Side-chain changes in a nanobody directed at a Roadblock/LAMTOR2 domain

The target is a Roadblock/LAMTOR2 domain-containing protein from Labilithrix, possibly one domain of it: MQERRKQRSGSRDEALRLLLESVLRRSEASSIAVVDEYGLVVGGAGDEHELDILGAVAEPAASGPMSEACEQLTNGTDVLSRAVSTAHGTMFLAALGERVPRMHEAARGIERIFAMTG

The starting binder is a nanobody, numbered sequentially along its chain: QVQLVESGGGLVQAGGSLRLSCAASGSIFSINRMGWYRQAPGKQRELVAVINSKGRTRYADSVEGRSTISSDNAKNTVYLQLSSLKPEDTAVYYCNALVFLDDPERGVGNYWGQGTQVTVSS

The site comprises a target loop, Asp36 to Leu40, and a helical surface bearing His49, Asp52, Ile53, Ala56, Ala69, Cys70 and Leu73. The binder's CDR2 faces the loop, CDR3 lies against the helices, and CDR1 touches both. All structures and binding outcomes here are computed predictions, not measurements. Each variant is compared with the working design, the best found up to that point.

G107W, in CDR3, is predicted to be strongly deleterious. The glycine only grazes target Leu73, whereas tryptophan packs against Leu73 and Gln72 and hydrogen-bonds to the Gln72 backbone. However, binder Phe29 and Phe100 both lose target Ala69, and Phe100 also loses Cys70, suggesting that the new ring disturbs existing packing.

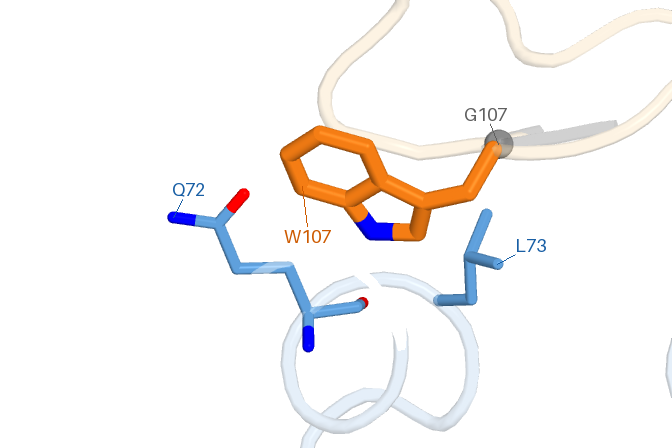
G107W beside target Gln72 and Leu73, with the old side chain gray, the new one orange and target residues blue. The close-ups each come from a single predicted structure, whose polar contacts are dashed; the text counts only contacts that most of the models share.

R56K, in CDR2, is predicted to be beneficial and enters the working design. Like arginine, lysine forms a salt bridge with target Glu37 and packs on Tyr38. It keeps the charge that suits this acidic loop, but the unchanged contacts do not explain the gain.

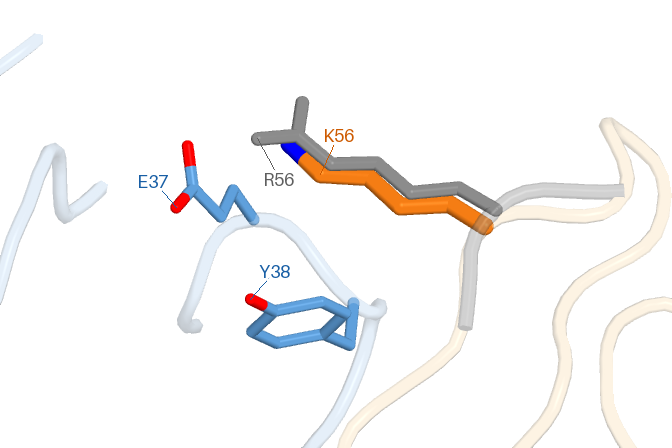
R56K with target Glu37 and Tyr38.

For F100L/V108L, both in CDR3, the prediction is strongly deleterious. Phe100 spans target Ala56, Ala69, Cys70 and Leu73, while Leu100 keeps only Leu73, and binder Phe29 loses Ala69. Leu108 retains valine's contacts with target Asp52, Ile53 and Leu73 and adds Ala56. Lost packing may outweigh that addition, although the two changes are not separated here.

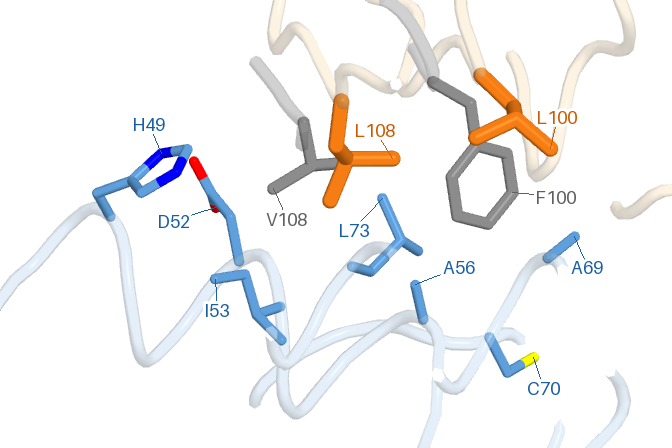
F100L/V108L among target His49, Asp52, Ile53, Ala56, Ala69, Cys70 and Leu73.

R106A, also in CDR3, is predicted to be highly deleterious. Both arginine and alanine merely brush target His49, and binder Asp61 gains a salt bridge to target Arg5. These contacts leave the penalty unexplained.

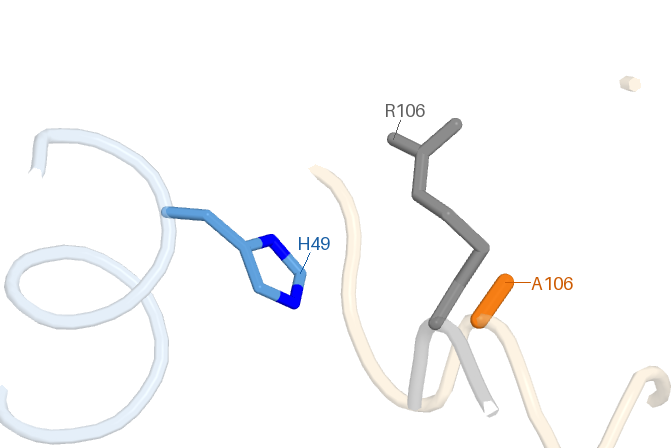
R106A near target His49.

F29Y/V108A, pairing CDR1 and CDR3 changes, has a strongly deleterious predicted effect. Phe29 ordinarily rests on target Ala69, and Val108 on Asp52, Ile53 and Leu73. The variant cannot be placed reliably on the target, so this result alone does not distinguish the added hydroxyl from the shortened side chain.

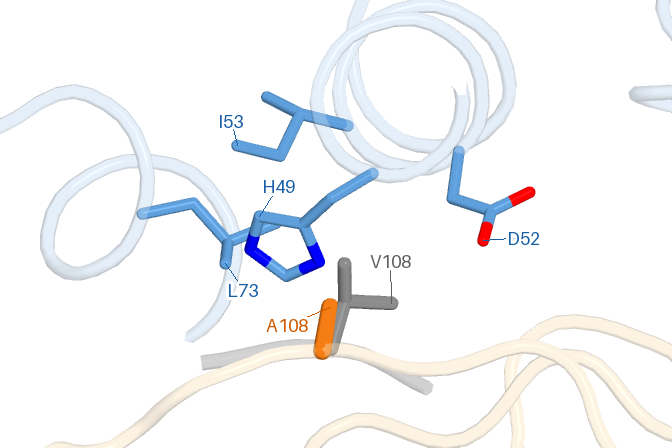
V108A overlaid on the earlier design's pose, with target His49, Asp52, Ile53 and Leu73.

K54R, in CDR2, is predicted to be neutral, and lysine stays. Either residue forms a salt bridge with target Glu59, consistent with an exchange that preserves positive charge.

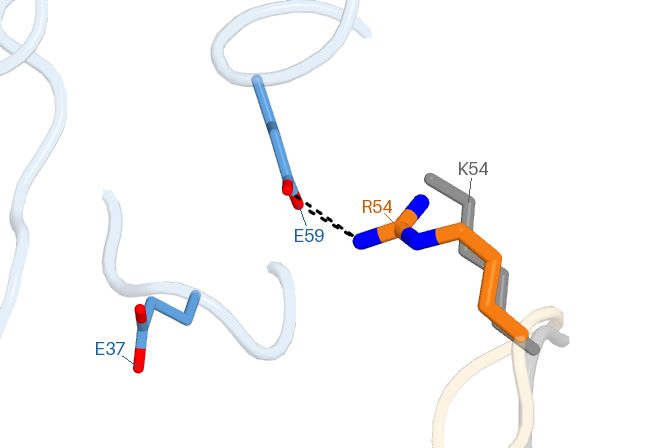
K54R with target Glu37 and Glu59.

K54L/F100G is predicted to be roughly neutral and is not adopted. Leu54 gives up the salt bridge to target Glu59, and Gly100 keeps only a faint touch on Leu73. Meanwhile, binder Phe29 gains packing on target Gln72 and Leu73, and binder Asn52 on Tyr38. Phe29 may partly replace the missing ring, though neither change is tested alone.

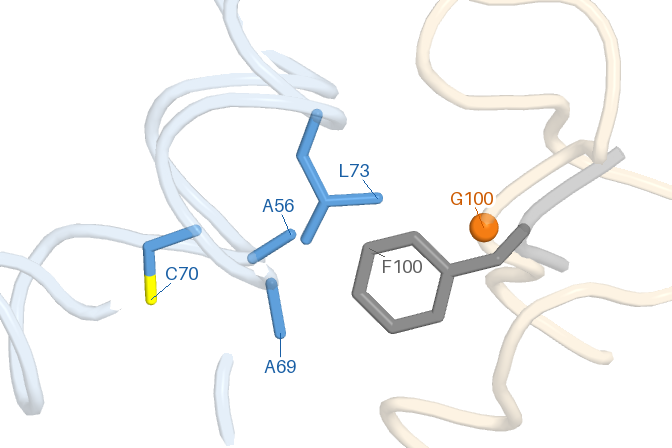
F100G facing target Ala56, Ala69, Cys70 and Leu73.

With F100V, the predicted effect is strongly deleterious. Like leucine earlier, valine reaches only target Leu73, and binder Phe29 again loses Ala69. A medium-sized aliphatic residue may be too small to cover this nonpolar patch, yet too large to permit the compensation seen in the glycine variant.

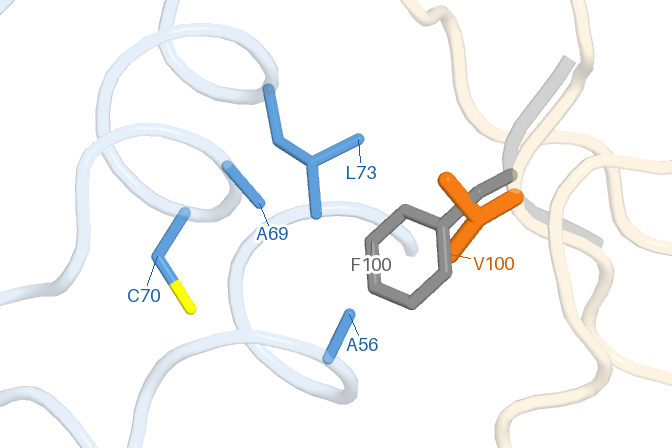
F100V facing target Ala56, Ala69, Cys70 and Leu73.

L98I, in CDR3, is predicted to be severely deleterious. Leucine packs against target Asp52 and Ala56, but with its isomer no dependable binding arrangement emerges. Isoleucine branches closer to the backbone, so shape probably matters here as well as hydrophobicity.

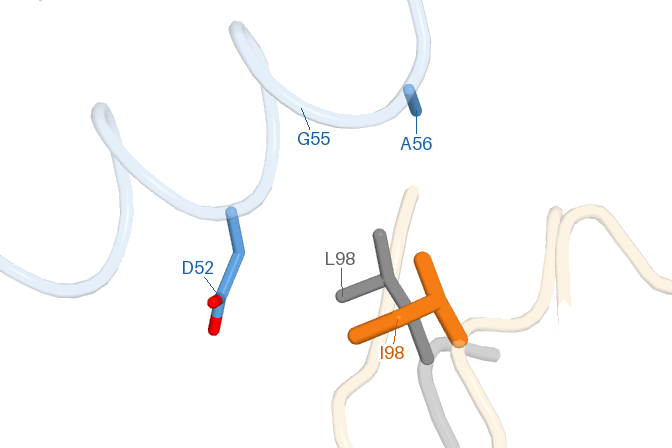
L98I near target Asp52, Gly55 and Ala56.

The CDR2 change N52R is predicted to be strongly deleterious. Binder Asn52 lightly touches target Glu37 and Tyr38, while arginine hydrogen-bonds to both backbones, packs on Tyr38 and forms a salt bridge with Glu59. Binder Lys54 loses its own bridge to Glu59, so one charged pair merely replaces another. Accommodating the long side chain may be costly, but the contacts do not account for so large a penalty.

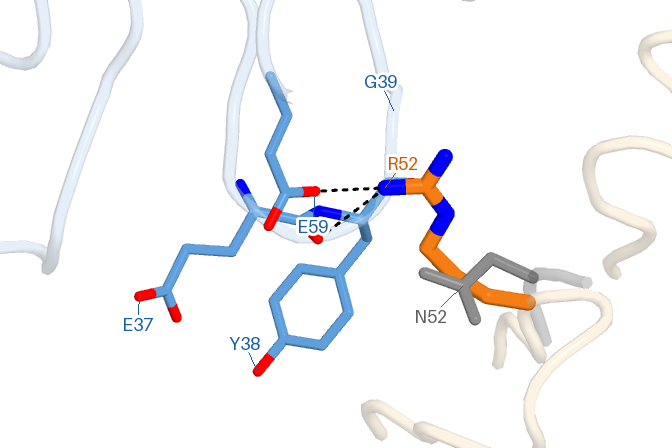
N52R with target Glu37, Tyr38, Gly39 and Glu59.

F29W/F100Y is predicted to be highly deleterious. Trp29 leaves target Ala69 without finding a stable partner, Tyr100 keeps Ala56 and Leu73 but loses Ala69 and Cys70, and binder Asn32 loses Ala56. Together, the larger and more polar aromatics appear to fit this nonpolar surface less well.

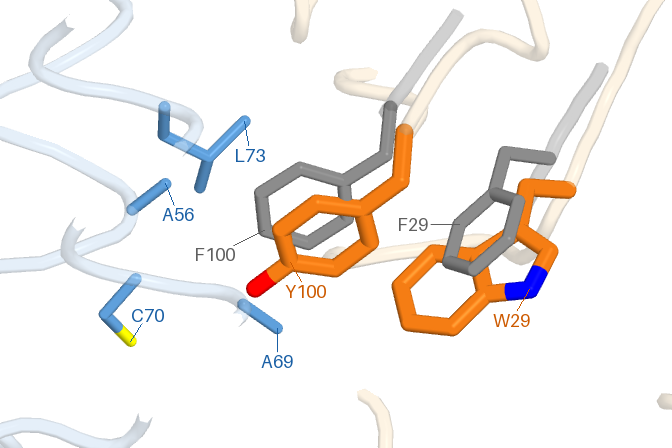
F29W/F100Y with target Ala56, Ala69, Cys70 and Leu73.

V108A on its own gives a strongly deleterious prediction. Valine packs on target Asp52, Ile53 and Leu73, and with alanine the placement of the binder becomes uncertain, probably for lack of nonpolar bulk. This change could therefore account for the F29Y/V108A result, leaving the effect of Tyr29 unknown.

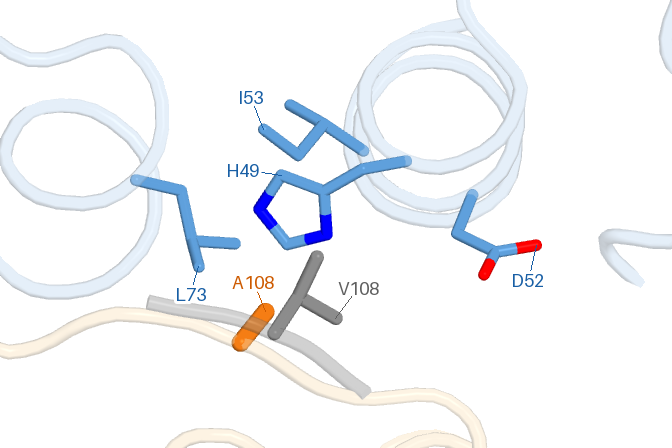
V108A with target His49, Asp52, Ile53 and Leu73.

N110Y, in CDR3, is predicted to be severely deleterious. Asn110 packs against target Asp52 and hydrogen-bonds to it, whereas the tyrosine variant yields no trustworthy complex. A compact amide suits a carboxylate partner, and a bulky ring probably cannot reproduce that geometry.

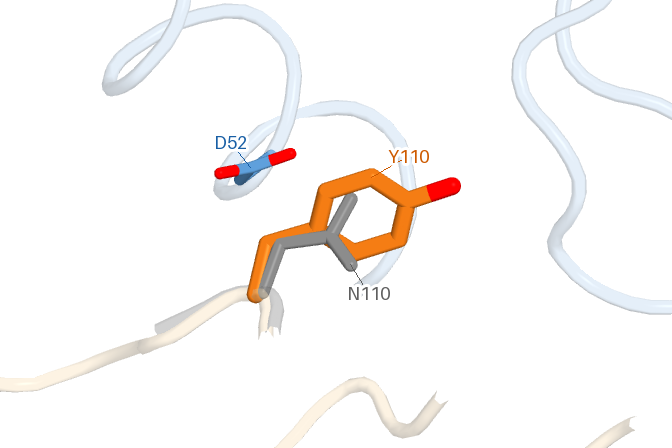
N110Y overlaid on the earlier design's pose, beside target Asp52.

R58K, in CDR2, is predicted to be beneficial and is carried forward alongside Lys56. Both arginine and lysine form a salt bridge with target Asp36 and pack on Tyr38. The smaller charged group may sit more easily against the loop, although the contacts show no difference.

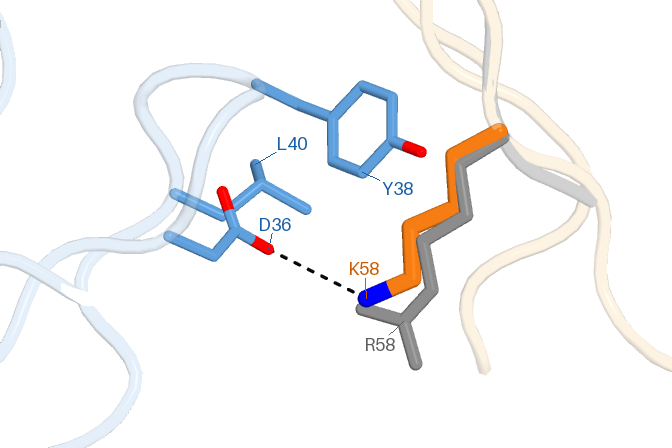
R58K with target Asp36, Tyr38 and Leu40.

N52T/V108I has a beneficial predicted effect, and both changes join the working design. Binder Asn52, which by now hydrogen-bonds to the backbone of target Glu37, gives way to a threonine that packs on Tyr38, while binder Lys56 gains a bond to that backbone. Ile108 keeps target Asp52 and Leu73 but not Ile53. Binder Arg33 loses its packing on target Gly39, and binder Lys54 its bridge to Glu59. A better fit at either position could explain the gain, so neither change can be credited alone.

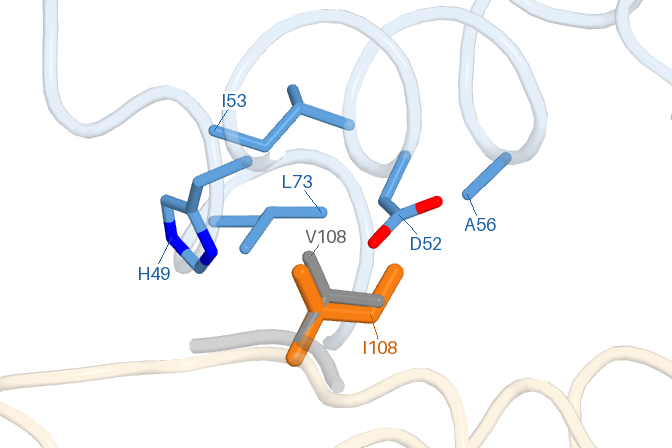
V108I with target His49, Asp52, Ile53, Ala56 and Leu73.

For L98K, the prediction is strongly deleterious. Leucine's packing on target Asp52 and Ala56 gives way to an unresolved binding mode. Although the nearby aspartate might seem to invite a positive charge, this result and L98I together suggest a need for leucine's particular nonpolar shape.

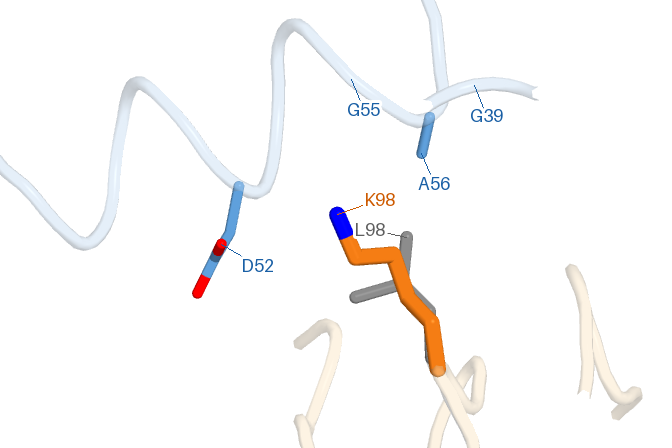
L98K near target Gly39, Asp52, Gly55 and Ala56.

I108A is predicted to be highly deleterious. Isoleucine lies against target Asp52 and Leu73, and its truncation leaves the binder without a well-defined position. The agreement with V108A supports a need for hydrophobic bulk here.

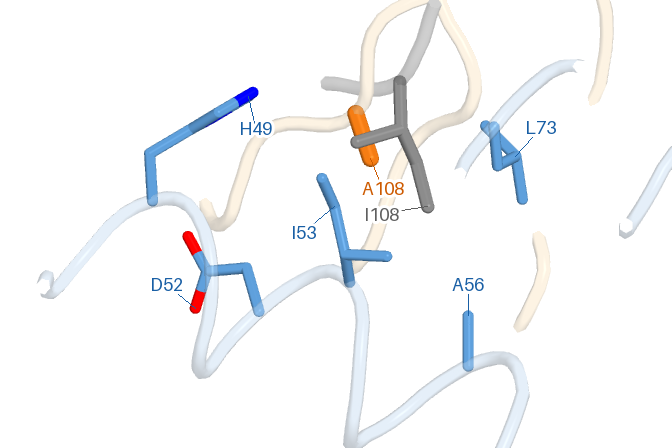
I108A with target His49, Asp52, Ile53, Ala56 and Leu73.

G107R/I108Y is predicted to be strongly deleterious. It places large side chains where Gly107 skims target Leu73 and Ile108 packs on Asp52 and Leu73, and no convincing complex results. Crowding is plausible, but either change could be responsible.

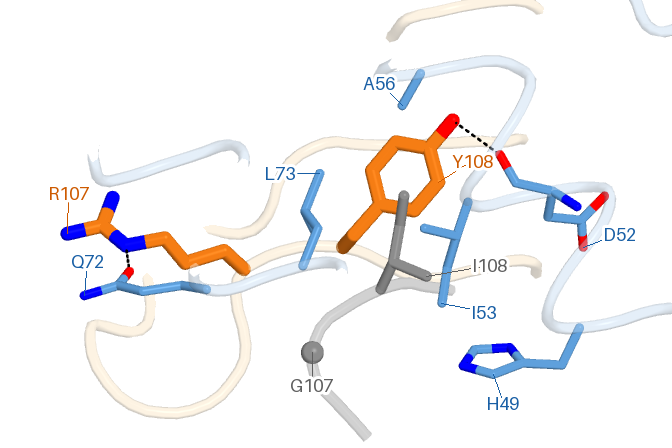
G107R/I108Y with target His49, Asp52, Ile53, Ala56, Gln72 and Leu73.

The best design overall carries N52T/R56K/R58K/V108I, has a confidently modelled interface and is predicted to bind far better than the starting nanobody: QVQLVESGGGLVQAGGSLRLSCAASGSIFSINRMGWYRQAPGKQRELVAVITSKGKTKYADSVEGRSTISSDNAKNTVYLQLSSLKPEDTAVYYCNALVFLDDPERGIGNYWGQGTQVTVSS

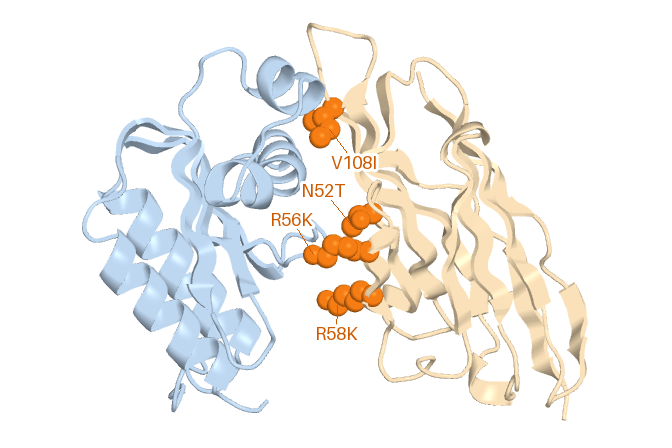
The final complex, with the target pale blue, the binder pale orange and side chains that differ from the start as orange spheres.

At the target's acidic loop, the predictions favor lysine over arginine at binder positions 56 and 58, pairing with target Glu37 and Asp36 and packing on Tyr38. Binder Val50 and a compact residue at 52 also rest on Tyr38, with threonine tested only alongside Ile108, while binder Arg33 bonds to the target's Gly39 backbone. The salt bridge from binder position 54 to target Glu59 appears dispensable.

On the helices, the predictions favor closely fitted nonpolar side chains: binder Leu98 against target Asp52 and Ala56, valine or isoleucine at 108 against Asp52 and Leu73, and Phe29 and Phe100 around Ala69. Removing the Phe100 ring is tolerated only in K54L/F100G. Binder Asn110 supplies a small hydrogen-bonding partner for target Asp52, and binder Gly107 and Arg106 are best retained, the latter for unclear reasons. The changes to avoid are alanine at 108, isoleucine or lysine at 98, valine at 100, and bulky side chains at 52, 107 or 110, even where these add contacts of their own.